The target is a bacterial alkylmercury lyase.

Target sequence: MIDQDLTQQAFTTILKHFVATGRAPHYGELANALEVGMEEAREVQRAAVEASPIASCWLAHDTDHIESYAPFSNVPTQYLISVDGTRKWYGQCGMESLAVRWLFPGQEVVVESRCLDCGESIRVRARDEEILEIEPETAVGYMPSPFAASRVGSAAFN

Starting nanobody, numbered sequentially along the chain: QVQLVESGGGLVQAGGSLRLSCTASGRDFFIIQQAWFRQAPGKERDRVSAISLDGEFAWYHDSVKGRFTISRDNAKNTVYLQMNSLKPEDTAVYYCAARDALYLLFFPGGYYWGQGTQVTVSS

All structures here are computed rather than measured, and each change in binding reflects how a prediction model rates that variant's interface.

## Round 1: Tyr111

What happens when the binder's CDR3 loop changes Tyr111 to Met?

The modelled interface deteriorates, and the starting design remains the baseline. Tyrosine only grazes target Glu129, while methionine finds no lasting partner. Binder Gln33 gains packing against target Trp102 and binder Arg47 forms a salt bridge to Glu129, but the backbone of binder Phe29 loses its hydrogen bond to target Gln8. The cost may therefore be partly indirect.

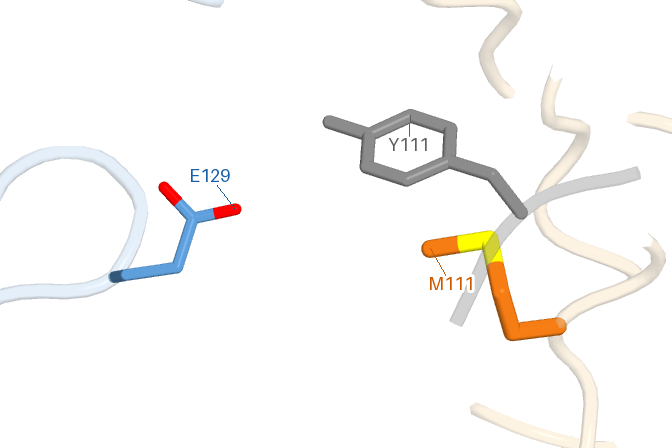
Tyr111 to Met, with the old side chain gray, the new one orange and target Glu129 blue. Throughout, dashed lines are the polar contacts of just the one model drawn; the discussion ignores those that don't recur across predictions.

## Round 2: Arg27, Ala50 and Tyr103

How does the binder take one swap in each CDR: Arg27 to Pro, Ala50 to His and Tyr103 to Asp?

Computed binding goes down, and the nanobody can no longer be placed reliably. In the baseline, Ala50 rests against target Pro105, Arg27 brushes target Gln8 and Tyr103 has no regular partner. Histidine may be too bulky for alanine's space, but no swap can be blamed individually.

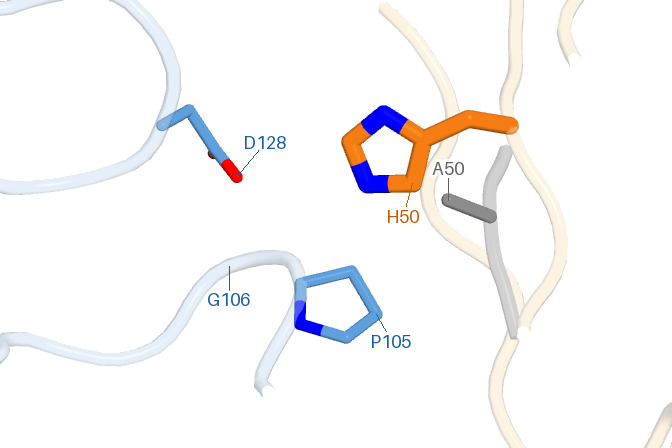
Ala50 to His, with target Pro105, Gly106 and Asp128.

## Round 3: Phe106

What comes of trimming Phe106 to Val in the binder's CDR3?

The swap lowers computed binding. The phenyl ring lies against target Met95, whereas the valine variant has no dependable binding position. A short, branched side chain probably cannot reach this hydrophobic partner.

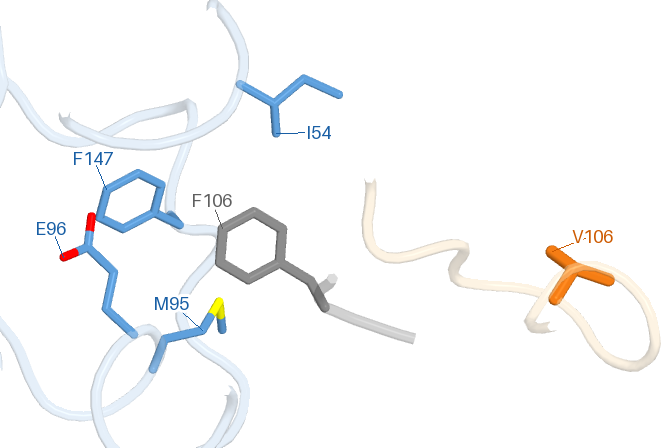
Phe106 to Val, laid onto the earlier design's pose, with target Ile54, Met95, Glu96 and Phe147.

## Round 4: Phe107

And the same swap next door, Phe107 to Val?

The modelled interface holds about level, so the baseline keeps Phe107. This ring has no consistent target contact, and valine merely skims target Pro146. There seems to be little packing to lose.

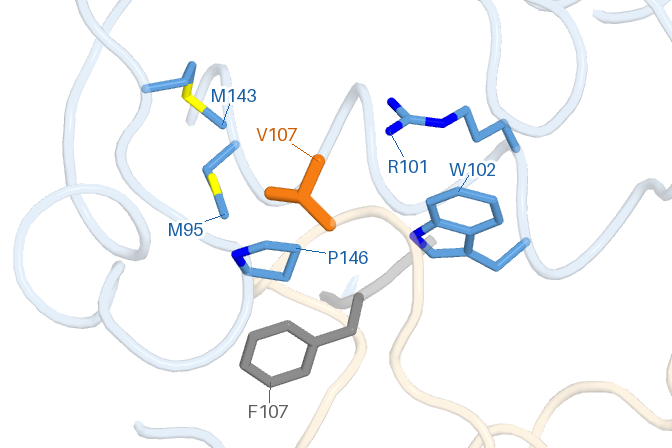
Phe107 to Val, with target Met95, Arg101, Trp102, Met143 and Pro146.

## Round 5: Tyr103

What does removing a hydroxyl from CDR3 do, with Tyr103 to Phe?

Computed binding is essentially unchanged, and tyrosine stays. Neither ring engages the target steadily, which suggests that the hydroxyl contributes little in this baseline.

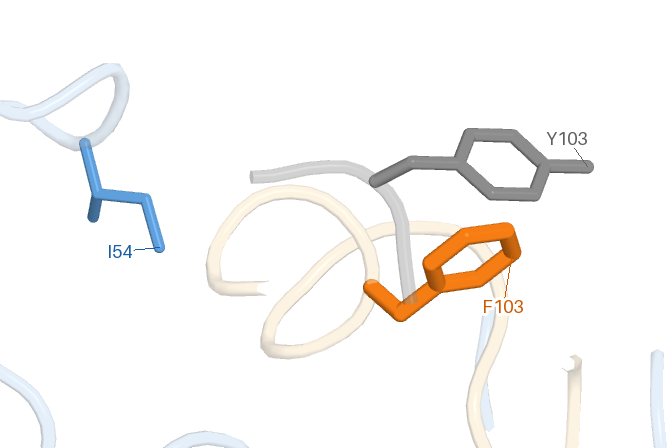
Tyr103 to Phe, with target Ile54.

## Round 6: Gly26

How does the binder fare with Gly26 to His in CDR1?

Its modelled interface deteriorates. Glycine's faint contact with target Gln8 disappears, and binder Phe57 stops leaning on target Gln107. Glycine permits backbone shapes that other residues disfavor, so histidine may disturb the loop while offering no steady contact in return.

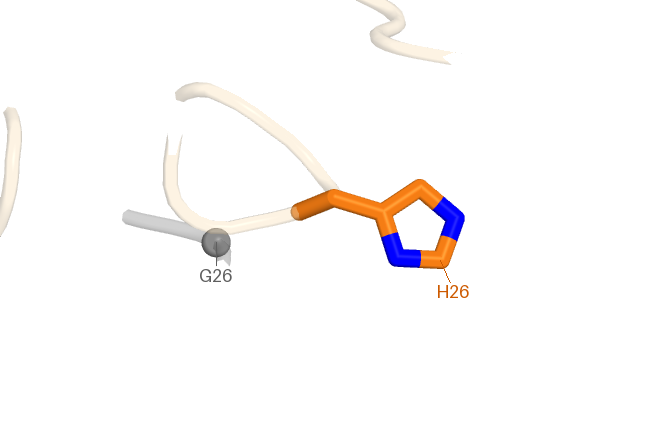
Gly26 to His, with no target residue close enough to draw.

## Round 7: Ile51, Ser52 and Arg99

What follows from Ile51 to Met and Ser52 to Arg in CDR2, together with Arg99 to Asn in CDR3?

Computed binding goes down sharply, and the predicted placement becomes uncertain. Baseline Arg99 lies against target Trp102 and forms a salt bridge with target Glu129, a double role that short, neutral asparagine cannot fill. Binder Ser52 sits against target Pro105, which Ile51 just reaches, so a long arginine could crowd that spot. Either effect is plausible, but the round does not separate them.

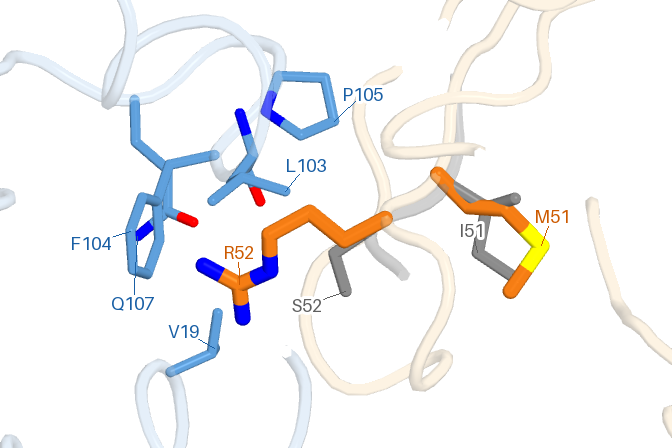
Ser52 to Arg and Ile51 to Met, laid onto the earlier design's pose, with target Val19, Leu103, Phe104, Pro105 and Gln107.

## Round 8: Phe30

What if the binder's CDR1 changes Phe30 to Leu?

The modelled interface deteriorates. Phenylalanine nestles against target Gln8, Phe11 and Ala51, and with leucine the model cannot settle on an arrangement. Hydrophobicity alone seems insufficient here; leucine may lack the reach or the flat face to cover these helical residues.

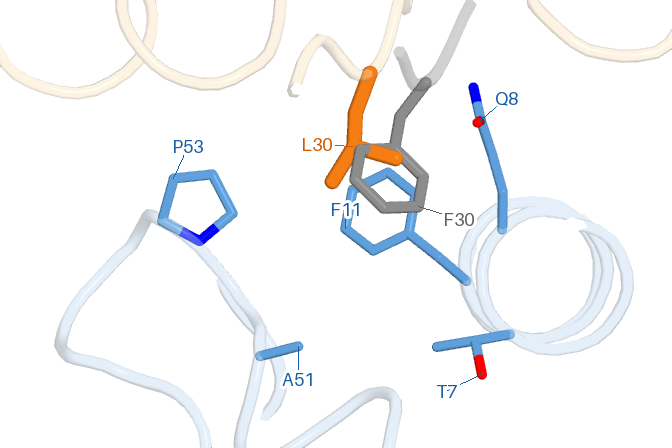
Phe30 to Leu, with target Thr7, Gln8, Phe11, Ala51 and Pro53.

## Round 9: Phe57

What is the effect of Phe57 to Met in CDR2?

Computed binding hardly moves, and the starting design is still the baseline. The ring's packing against target Gln107 gives way to glancing contacts with that residue and target Pro105. An aromatic side chain appears dispensable here.

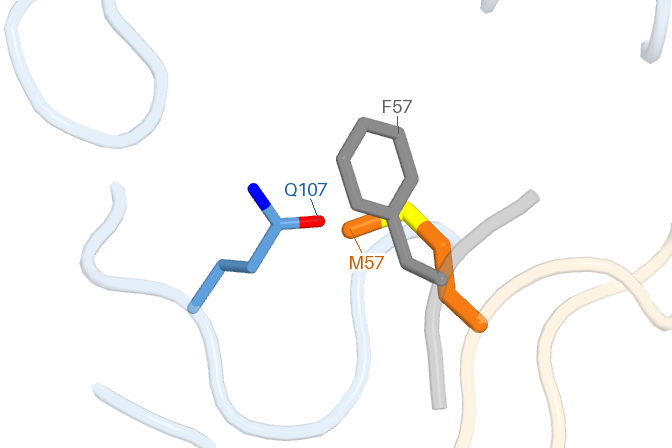
Phe57 to Met, with target Gln107.

## Round 10: Phe57 again

How about a polar residue there, Phe57 to Asn?

The modelled interface improves, and Asn57 enters the baseline. Like methionine, asparagine only brushes target Pro105 and Gln107, so its own contacts do not explain the difference. New contacts appear in CDR3: binder Leu102 meets target Ser52, binder Phe106 meets target Glu96, and the backbone of binder Gly109 hydrogen-bonds to target Glu129. The smaller residue may let the nanobody seat a little differently.

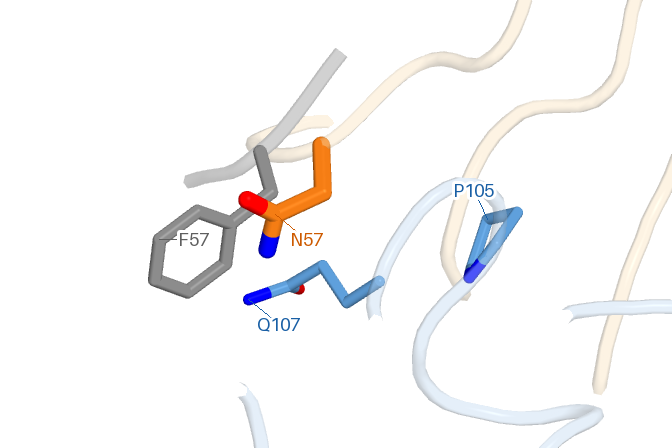
Phe57 to Asn, with target Pro105 and Gln107.

## Round 11: Phe29, Phe30 and Leu53

What do Phe29 to Leu and Phe30 to Arg in CDR1 do alongside Leu53 to Phe in CDR2?

Computed binding goes up, and all three swaps are carried forward. Phe53 keeps leucine's contacts with target Thr12, Leu15, Lys16 and Leu103 and extends to Val19, plausibly filling this largely hydrophobic patch better. Arg30 retains target Phe11 but loses Gln8 and Ala51, while position 29 gives up its backbone hydrogen bond to Gln8.

Elsewhere, binder Asn57 now rests on target Pro105 and hydrogen-bonds to target Gln107. Binder Ser52 leaves Pro105, and binder Leu102 leaves target Ser52. The credit belongs to the combination, since none of its swaps is tested alone.

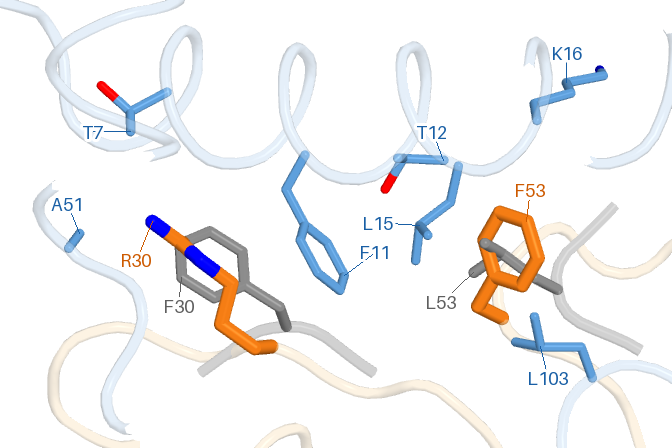
Leu53 to Phe and Phe30 to Arg, with target Thr7, Phe11, Thr12, Leu15, Lys16, Ala51 and Leu103.

## Round 12: Glu56

What happens when CDR2 trades a charge for a ring, Glu56 to Phe?

The modelled interface deteriorates, so Glu56 stays. Glutamate lies just within reach of target Lys16, where opposite charges could attract even without close packing. Phenylalanine finds no stable partner, and binder Asn57 loses its hydrogen bond to target Gln107.

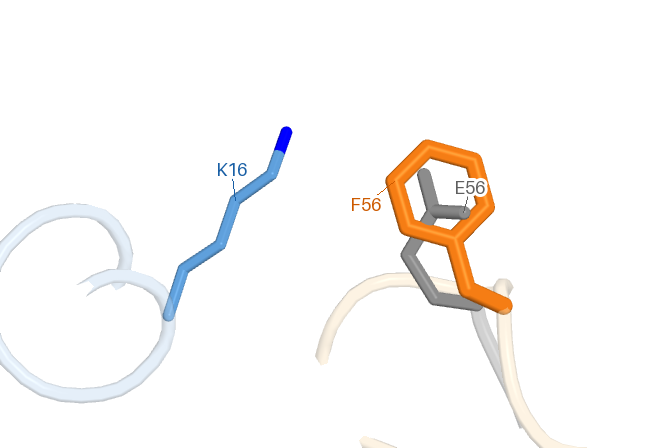
Glu56 to Phe, with target Lys16.

## Round 13: Phe106 again

How does a larger ring do in CDR3, with Phe106 to Trp?

Computed binding stays about the same, and the baseline keeps phenylalanine. That ring now contacts target Ile54, Met95 and Glu96, whereas tryptophan only grazes Met95. The contacts do not explain why this loss is tolerated.

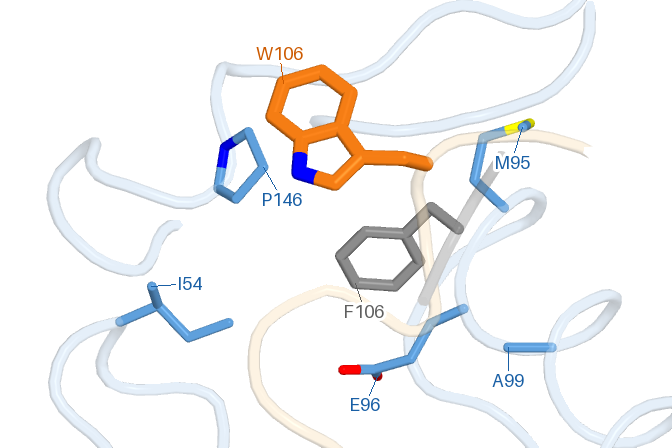
Phe106 to Trp, with target Ile54, Met95, Glu96, Ala99 and Pro146.

## Round 14: Phe107 again

What about Phe107 to Met in the same loop?

There is no clear change in the modelled interface, and the swap is not kept. In this baseline Phe107 leans on target Met95, while methionine lies against target Met143 instead. One hydrophobic contact apparently substitutes for another.

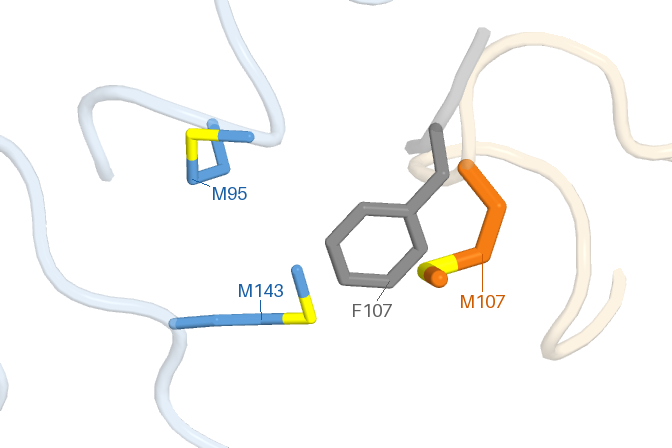
Phe107 to Met, with target Met95 and Met143.

## Round 15: Trp59, Leu105 and Gly109

What results from Trp59 to Phe in CDR2, plus Leu105 to Met and Gly109 to Asn in CDR3?

Computed binding holds roughly steady, leaving the baseline as it is. Either ring at 59 covers target Pro105 and Gly106. Met105 preserves leucine's contact with target Ala99 and its backbone hydrogen bond to target Trp102, and adds target Ala70 and Pro71. Position 109 stays at the fringe of target Glu129, and binder Leu102 regains target Ser52. Extra contacts do not necessarily mean stronger predicted binding.

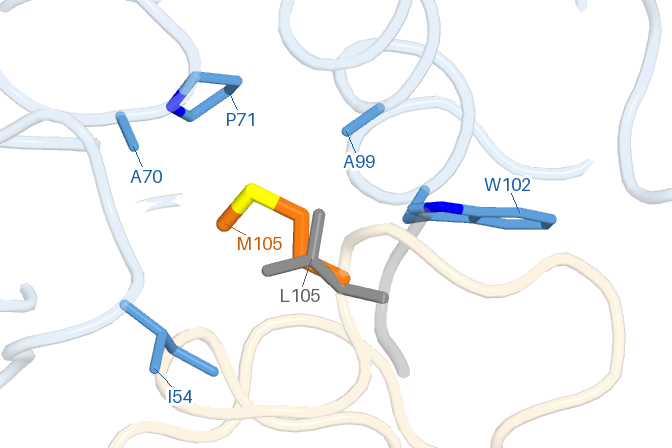
Leu105 to Met, with target Ile54, Ala70, Pro71, Ala99 and Trp102.

## Round 16: Leu102

How does the binder respond to Leu102 to Trp in CDR3?

The modelled interface improves, making this variant the baseline. Leucine rests only on target Pro53, while the broad indole spans target Ala51, Ser52 and Pro53, where a helix runs into a loop. Binder Arg30 also gains packing and a hydrogen bond with target Gln8. The wider coverage probably helps directly and may also steady CDR1.

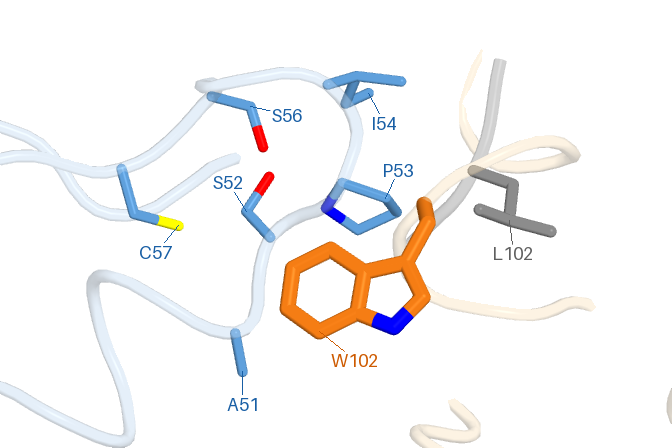
Leu102 to Trp, with target Ala51, Ser52, Pro53, Ile54, Ser56 and Cys57.

## Round 17: Ile31, Trp59 and Phe106

What comes of Ile31 to Val, Trp59 to Phe and Phe106 to Asp, one in each CDR?

Computed binding goes down, and none is kept. Position 31 still skims target Phe11, and position 59 still covers target Pro105 and Gly106. Asp106, however, loses the ring's contacts with target Met95, Glu96 and Phe147. The nanobody shifts: its Leu29 backbone hydrogen-bonds to target Gln8 and its Leu104 meets target Ala99, but its Arg30, Ala50 and Tyr103 lose packing against target Gln8, Pro105 and Pro53, respectively.

Aspartate is the likeliest cause, though it is not tested alone. A short, negative side chain is a poor match for a hydrophobic patch beside a glutamate.

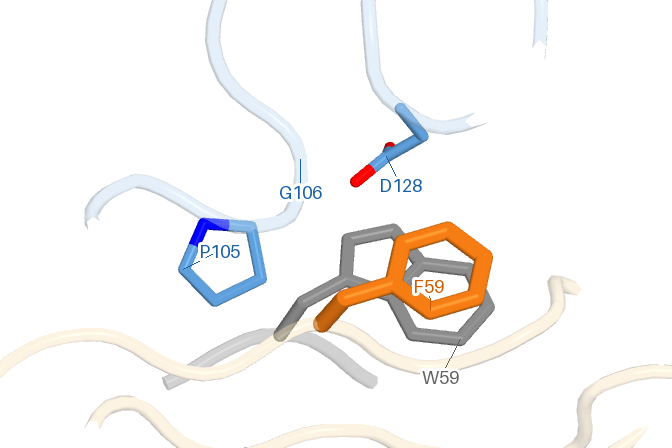
Trp59 to Phe, with target Pro105, Gly106 and Asp128.

## Round 18: Leu29

What does shortening Leu29 to Val do in CDR1?

The modelled interface is much the same, and Leu29 remains. Both residues make only slight contact with target Gln8, so the difference in size seems to matter little.

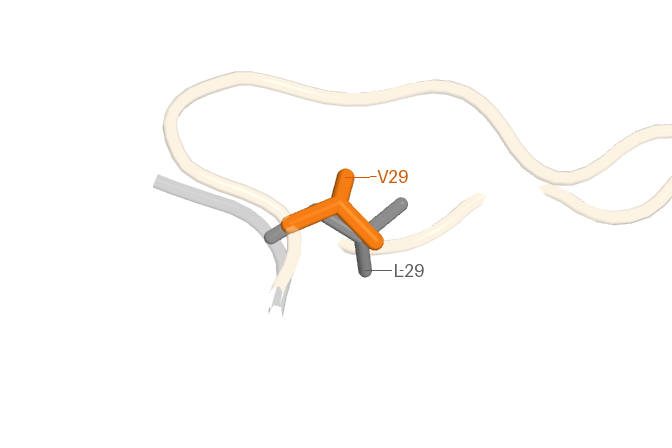
Leu29 to Val, with no target residue near enough to draw.

## The overall best

Which design comes out ahead?

The design from round 16 does, with computed binding far above the start and a confidently predicted interface. It carries Phe29 to Leu, Phe30 to Arg, Leu53 to Phe, Phe57 to Asn and Leu102 to Trp.

Final sequence: QVQLVESGGGLVQAGGSLRLSCTASGRDLRIIQQAWFRQAPGKERDRVSAISFDGENAWYHDSVKGRFTISRDNAKNTVYLQMNSLKPEDTAVYYCAARDAWYLLFFPGGYYWGQGTQVTVSS

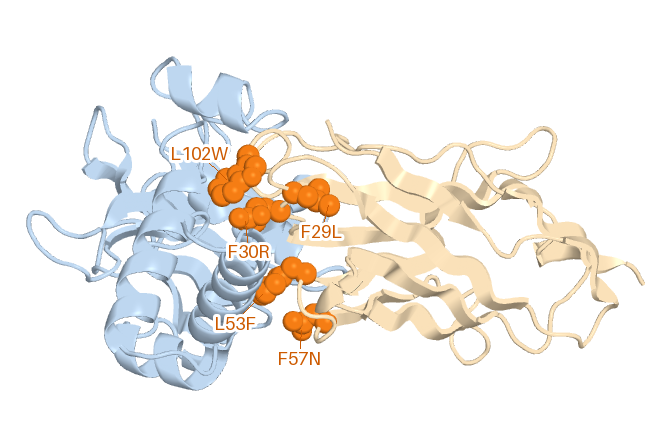
The whole final complex, with the target pale blue, the binder pale orange and side chains that differ from the start as orange spheres.

## Design lessons

What does this target want from a binder?

The predictions favor large rings on its hydrophobic patches: tryptophan at binder position 102 over target Ala51 to Pro53, and phenylalanine at 106 against target Met95, Glu96 and Phe147, with tryptophan tolerated. Binder Phe53 against target Leu15, Val19 and Leu103, and the long Arg30 against target Gln8 and Phe11, are favored as part of a combination. At 57, small, polar asparagine is preferred to phenylalanine or methionine.

The best model also retains binder Ala50 and Trp59 against target Pro105, and hydrogen bonds from binder Gln33 and the Leu105 backbone to target Trp102. Binder Arg47, Glu56 and Arg99 form salt bridges with target Asp128, Lys16 and Glu129, respectively. Positions 29 and 107 accept the hydrophobic alternatives tried.

The predictions disfavor valine at binder position 106, leucine at 30, phenylalanine at 56, histidine at 26 and methionine at 111. Less certainly, because those swaps come in groups, they also argue against bulk at 50 or 52, an acid at 106 and the loss of Arg99.